The target was aconitate hydratase from Kurthia zopfii, possibly just one domain of it.

Target sequence: MIKPNLQSAVHNLIIYDLAIRTLNYNLPKIEELKTGSIYKAYTELLLIELRKDYKPLKQQLMLERISIVKWQQVDQFFSDVIVSTSGNDQSLRYAKKVLQYEVDSLVNYSPLS

Starting minibinder sequence: MFLFDEDEASMSPEEKAVQDEAYREAAKYPSWAPGYLPEEAERAIRRIFDEAERRGLIKLRKKR

Co-folded model of the target and the binder:
């Protein structure tokens, strides 16, 4: 399905895509916190940095005709990401706990602690 | 953690144990990325989740 030489790049695309989606989804929730203005500002900076890495990766994979179509929730343990590959959509099942770990490692809030 | 789950999901100890068992089983199958479940791994752990649900240890909350 996905060429072995592209598998790492596809995984990175998936993690960056999820990280960006997560931060965008959480922004209004962060604003509700008493200290949320600091976290909101930092989250916006993280988004800028993530997009700097995401855009060229997405462009590279689009040249290989690979793109993320959508995310689907399966249950409390798994999520599916639907990926287009040269005219065929593929469903990739991921463990949510590992996705959370990967995104958490990518989006580090430690400087605010 | 803060970013993912301000309402940190409240898996019971039983759910966590079933999840750990399933992840250990899935780890037996080659995967090209952390957390990715190839089809054979998904099938293998399906039996673990089905049995756990039958025993009342978990209830799958399938999304639509």
């Amino acid at each position: 399905m996905i060429k072995p030489n592209l598998q790492s790049a596809v995984h990175n695309l998936i993690i960056y895509d999820l990280a960006i989606r997560t931060l965008n989804y959480n922004l209004p929730k962060i604003e509700e916190l008493k200290t949320g203005s600091i976290y909101k500002a930092y989250t916006e900076l993280l988004l800028i940095e993530l997009r700097k890495d995401y855009k060229p990766l997405k462009q590279q994979l689009m040249l290989e005709r690979i793109s993320i179509v959508k995310w689907q929730q399966v249950d409390q343990f798994f999520s599916d990401v639907i990926v287009s590959t040269s005219g065929n959509d593929q469903s990739l099942r991921y463990a949510k706990k590992v996705l959370q770990y990967e995104v958490d490692s990518l989006v580090n809030y430690s400087p605010l602690s | 953690m803060f970013l993912f789950d301000e309402d940190e999901a409240s898996m019971s100890p039983e759910e966590k144990a079933v999840q750990d068992e399933a992840y250990r089983e899935a780890a037996k199958y080659p995967s090209w990325a952390p957390g990715y479940l190839p089809e054979e791994a998904e099938r293998a752990i399906r039996r673990i989740f089905d049995e756990a649900e039958r025993r009342g240890l978990i209830k799958l909350r399938k999304k639509r």

Every structure here, and every rise or fall in binding, was a computed estimate rather than a measurement.

## Round 1: positions 3, 32 and 63

The binder edits L3M, W32F and K63Y raised computed binding, and this design became the incumbent. Loop residue L3 had only grazed the target's T22, whereas methionine settled against L18, W71, Q73, S79 and K96, perhaps helped by its flexibility. F32 kept tryptophan's contacts with target I2, Q7 and L92, but lost H11. Y63 preserved a backbone hydrogen bond to target V74 and removed a positive charge near K96.

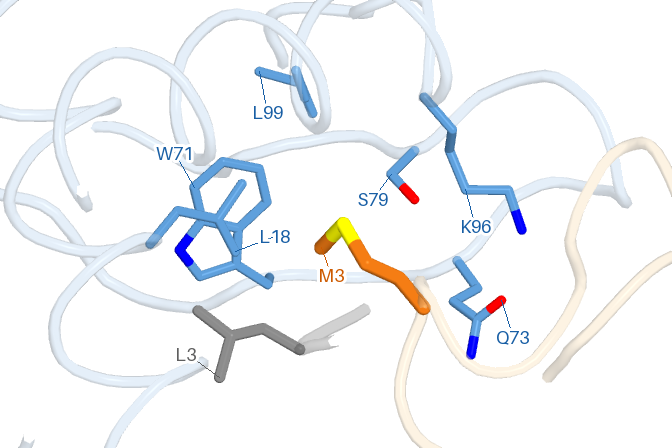
L3M near target L18, W71 and Q73, with the old binder laid onto the new pose, the old side chain gray, the new one orange and target residues blue. Here and below, any dashes link polar atoms that lie close in one sampled model; the text goes by what most predictions agree on, which may be fewer bonds.

## Round 2: positions 19, 23, 49 and 59

With Q19R, Y23N, F49L and K59R, predicted affinity increased, and all four were carried forward. In the first helix, R19 lay against target F77 and K97, despite sharing the lysine's charge, while N23 largely gave up tyrosine's packing. L49 kept target F77, and R59 kept a backbone hydrogen bond to Q76. A new salt bridge from binder D20 to target K97 may have offset the lost packing.

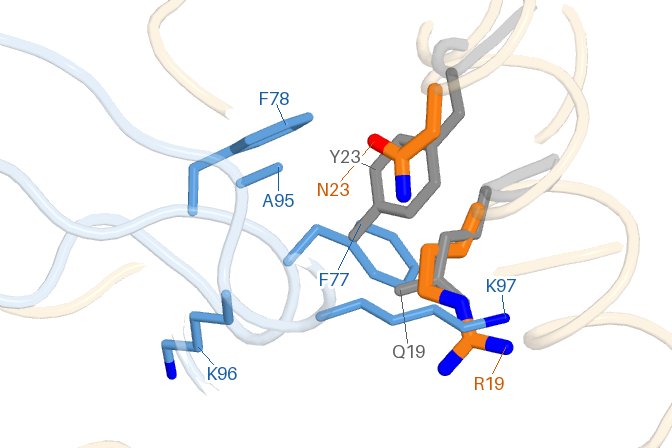
Y23N and Q19R beside target F77, F78, A95 and K97.

## Round 3: positions 19, 32 and 34

R19Q, F32W and P34G made the design far less likely to bind, by the model. No reliable pose emerged. Two edits restored starting residues, while the third removed a proline that had rested on target H11 and E102. Glycine may have left that loop too mobile.

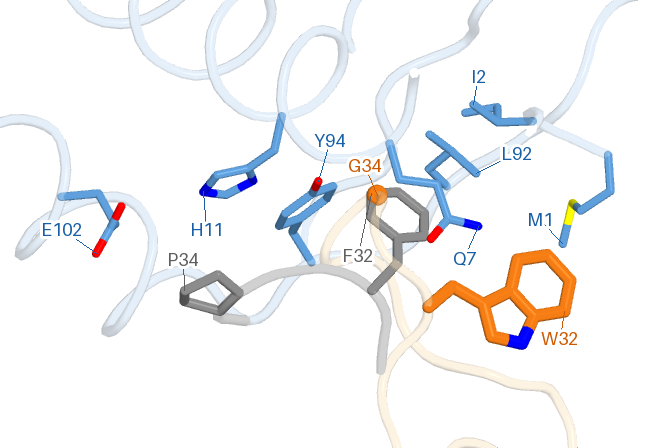
P34G and F32W on the earlier pose, near target Q7, H11 and E102.

## Round 4: positions 4, 19 and 36

Computed binding fell sharply with F4T, R19V and Y36F. The model could not place this binder with confidence. F4 had covered target L18, L99 and Q100, a largely greasy patch that small, polar threonine would probably fill poorly. Valine also shortened the side chain facing target F77, and F36 lacked tyrosine's hydroxyl.

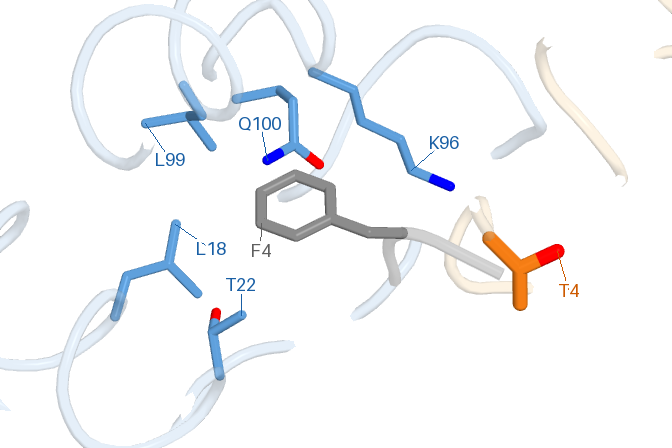
F4T on the earlier pose, near target L18, L99 and Q100.

## Round 5: positions 2, 32 and 61

The combination F2M, F32D and R61K was far inferior by the score. Its pose was uncertain. It removed the ring lying on target R21, T22 and Y25, put a charge where F32 had met target Q7, and replaced the arginine against Q76. Any of these could have mattered.

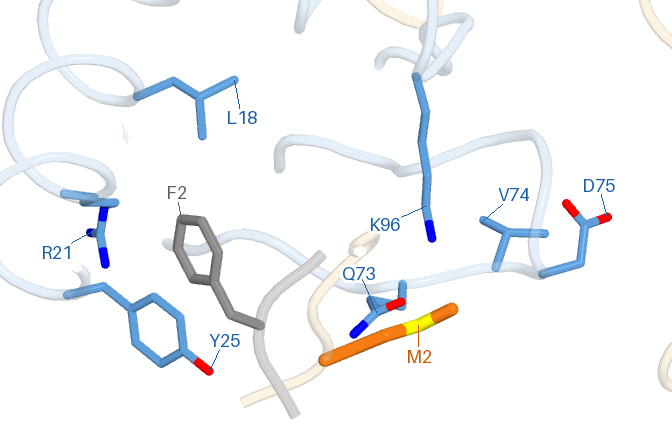
F2M on the earlier pose, near target L18, R21 and Y25.

## Round 6: positions 2, 4, 20 and 32

After F2W, F4H, D20Q and F32W, predicted affinity decreased steeply. The binder shifted, leaving W2 on target L18 and H4 without a stable partner. Neutral Q20 lost the salt bridge to target K97, and binder M3 left W71 and Q73. W32 touched more target residues than phenylalanine had, which suggested that the trouble lay elsewhere.

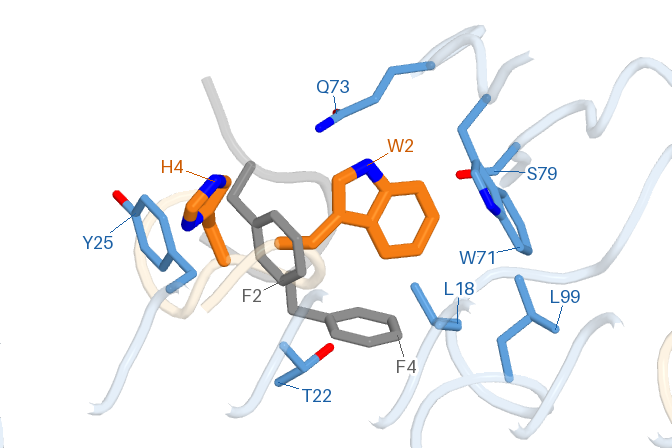
F2W and F4H near target L18, T22 and Y25.

## Round 7: positions 4, 36, 61 and 63

F4N, Y36I, R61M and Y63L sent computed binding far down. No dependable pose was found. Three aromatic rings had gone at once: F4 from target L18 and L99, Y36 from L92 and Y94, and Y63 from Q73 through D75. The smaller replacements plausibly covered too little surface.

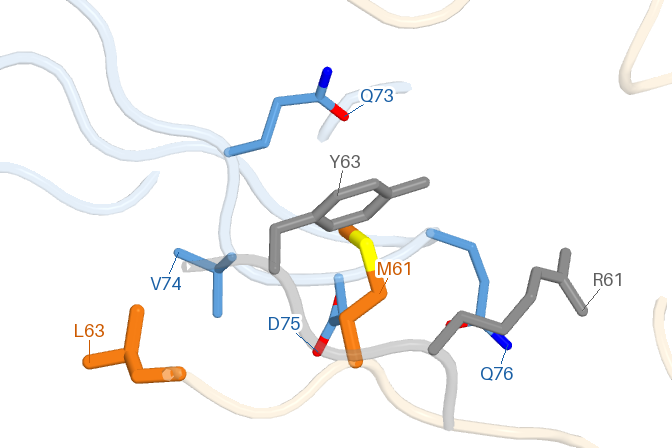
Y63L and R61M on the earlier pose, beside target Q73, V74, D75 and Q76.

## Round 8: positions 2, 33, 36 and 42

By the model, a binder with F2Y, A33Q, Y36W and E42Q was much less likely to bind. Y2 kept its neighbours, and the larger Q33 and W36 both reached target Q7. However, Q42 in the second helix lost the salt bridge to target R93, and hydrogen bonds from binder M1 to Q73 and D5 to Y25 vanished. The extra packing apparently could not compensate.

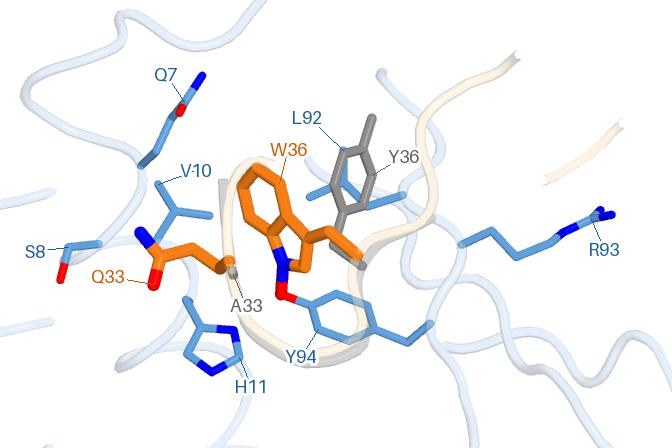
Y36W and A33Q near target Q7, V10, H11 and Y94.

## Round 9: positions 33, 45 and 62

A33G, I45A and K62R proved superior by the score, giving a new incumbent. G33 and A45 drew back from target H11 and F78, and R62 remained peripheral, so the local contacts did not explain the gain. Elsewhere, binder D7 and E8 formed salt bridges with target K96 and K97, replacing the one from D20, which may have helped.

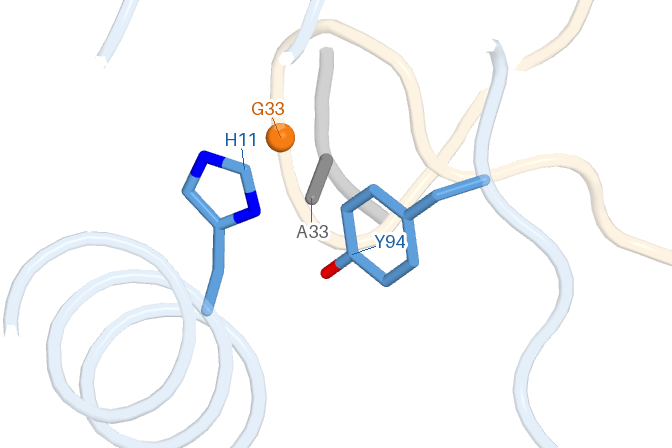
A33G near target H11 and Y94.

## Round 10: positions 2, 3 and 15

Predicted affinity dropped heavily with F2Y, M3P and E15D. The pose could not be settled. Proline constrains the backbone and lacks the reach that had taken M3 to target W71 and S79. Aspartate may also have been too short for E15's hydrogen bond to target Q76.

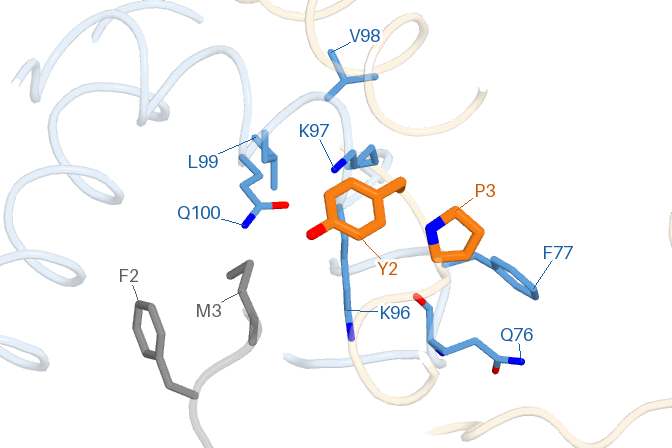
M3P and F2Y on the earlier pose, with target Q76, F77 and K96 through Q100.

## Round 11: positions 3, 32 and 60

M3L, F32L and L60I left the design far inferior by the score. Although all three stayed hydrophobic, the binder moved: L3 landed on target L23 and V107, I60 on Y42, and L32 found no lasting contact. Side-chain shape seemed to matter as well as greasiness.

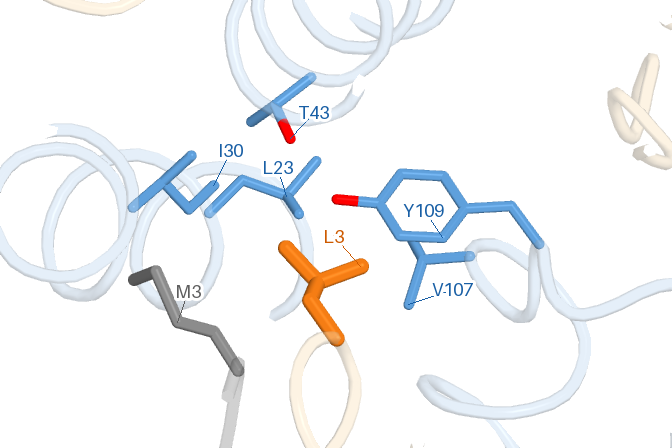
M3L near target L23 and V107, with the old binder laid onto the new pose.

## Round 12: positions 3, 5 and 60

Computed binding went down with M3S, D5F and L60S. The small, polar serines surrendered M3's patch around target W71 and L60's hold on D75 and F77. F5 traded a hydrogen bond to target Y25 for packing on L18, L99 and Q100, the surface F4 had already been using.

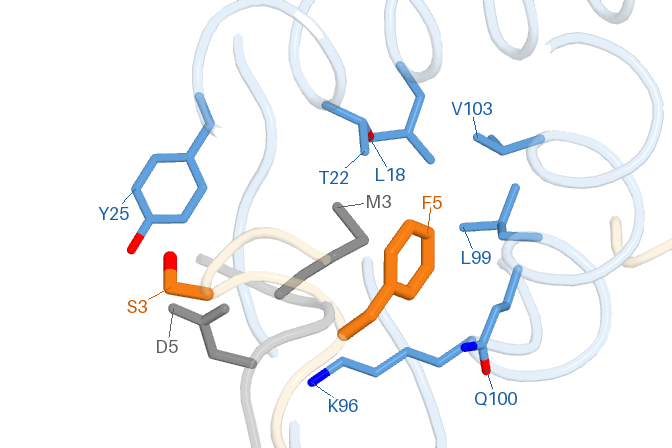
M3S and D5F near target L18, Y25, L99 and Q100, with the old binder laid onto the new pose.

## Round 13: positions 3, 46 and 60

M3L, R46N and L60I brought a large decrease in predicted affinity. No convincing pose remained. Asparagine could not replace R46's salt bridge to target D75, but the other two edits had also appeared in round 11, so the lost charge could not be singled out.

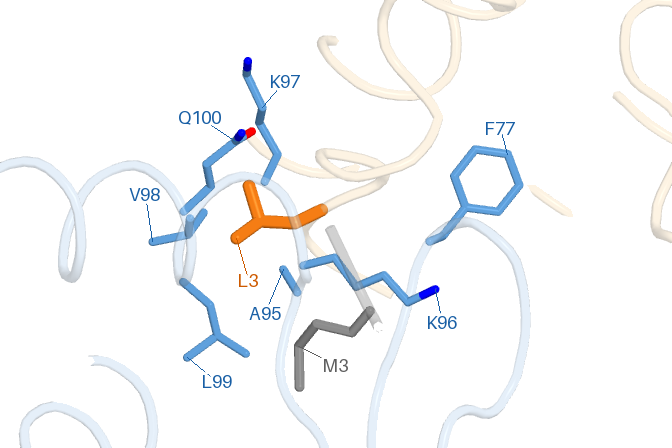
M3L on the earlier pose, with target F77 and A95 through Q100.

## Round 14: positions 2, 32, 59 and 60

The model judged F2I, F32A, R59H and L60I far less likely to bind. I2 moved to target L18, while binder M3 lost L18, W71 and S79. A32 made no stable contact, and I60 lost target F77. H59 kept the hydrogen bond to target Q76, as expected for one made by the backbone.

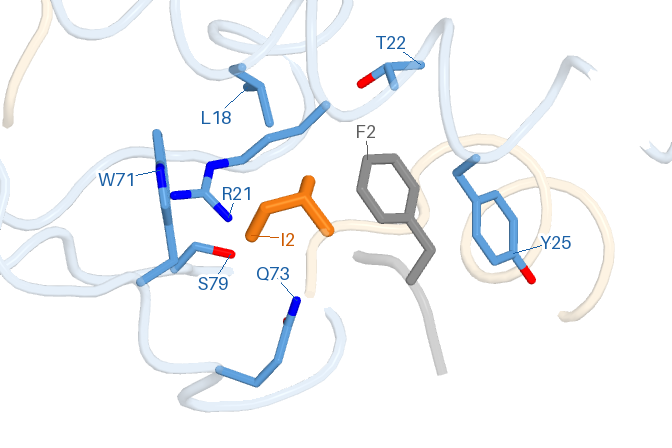
F2I near target L18, R21, T22 and Y25.

## Round 15: positions 4, 59 and 61

The triple edit F4M, R59M and R61M was inferior by the score. M4 touched target K96 instead of the L18 and L99 patch, and binder F2 lost R21, T22 and Y25, suggesting that the two rings had worked together. M59 and M61 each retained a backbone hydrogen bond to target Q76, but M61 lost arginine's packing and another backbone bond.

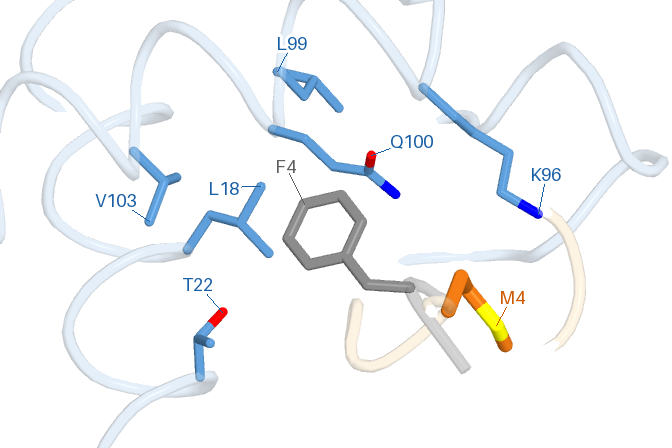
F4M near target L18, K96, L99 and Q100.

## Round 16: positions 8, 23 and 62

With E8D, N23A and R62S, computed binding went down a long way. D8 kept the salt bridge to target K97, and the other two positions had hardly touched the target. Binder L60 lost target D75, but the contacts did not account for so large a fall.

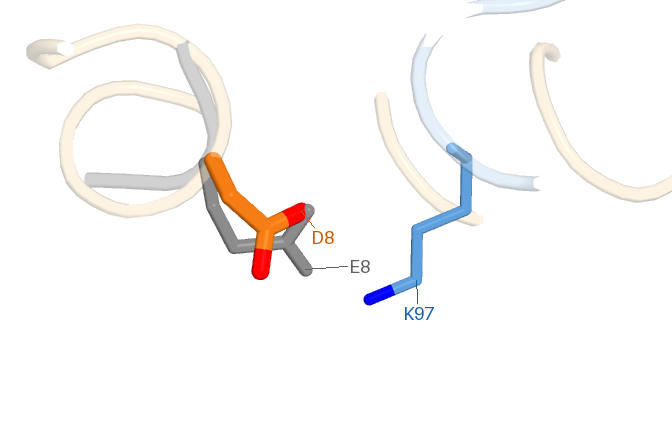
E8D beside target K97.

## The design and its target

The round 9 design finished best, far superior to the start by the score and with a confidently predicted interface. It carried L3M, Q19R, Y23N, W32F, A33G, I45A, F49L, K59R, K62R and K63Y.

Final sequence: MFMFDEDEASMSPEEKAVRDEANREAAKYPSFGPGYLPEEAERAARRILDEAERRGLIRLRRYR

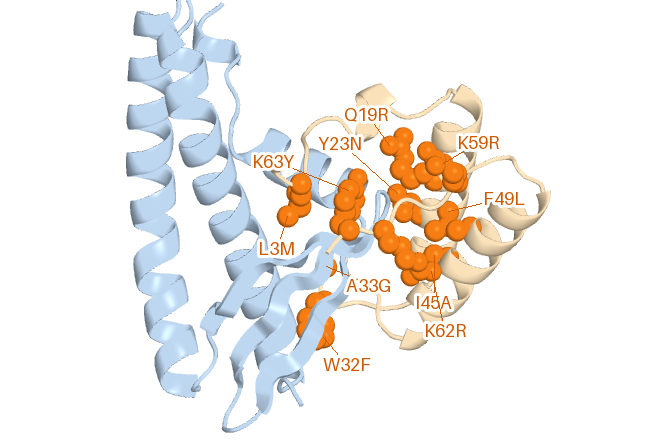
The final complex, with the target pale blue, the binder pale orange and side chains changed from the start as orange spheres.

Because edits always came in groups, each preference remained an inference. The predictions favored a hydrophobic start to the binder: F2 on target R21, T22 and Y25, flexible M3 reaching W71 and S79, and aromatic F4 on L18 and L99. In the central loop they favored F32 and Y36 against target L92, P34 on H11, and backbone bonds from G35 and L37 to A95 and R93.

Around target F77, the favored binder offered nonpolar M11, L49 and L60, with R61 and Y63 bonding to the backbone of target Q76 and V74. Its charges were complementary: D7, E8 and E42 faced target K96, K97 and R93, and R46 faced D75.

Smaller side chains were tolerated at binder positions 23, 33, 45 and 49, though not in every combination. The predictions disfavored combinations that replaced F2, M3, F4, F32 or L60, even with similar residues, or that removed the charge from E42 or R46.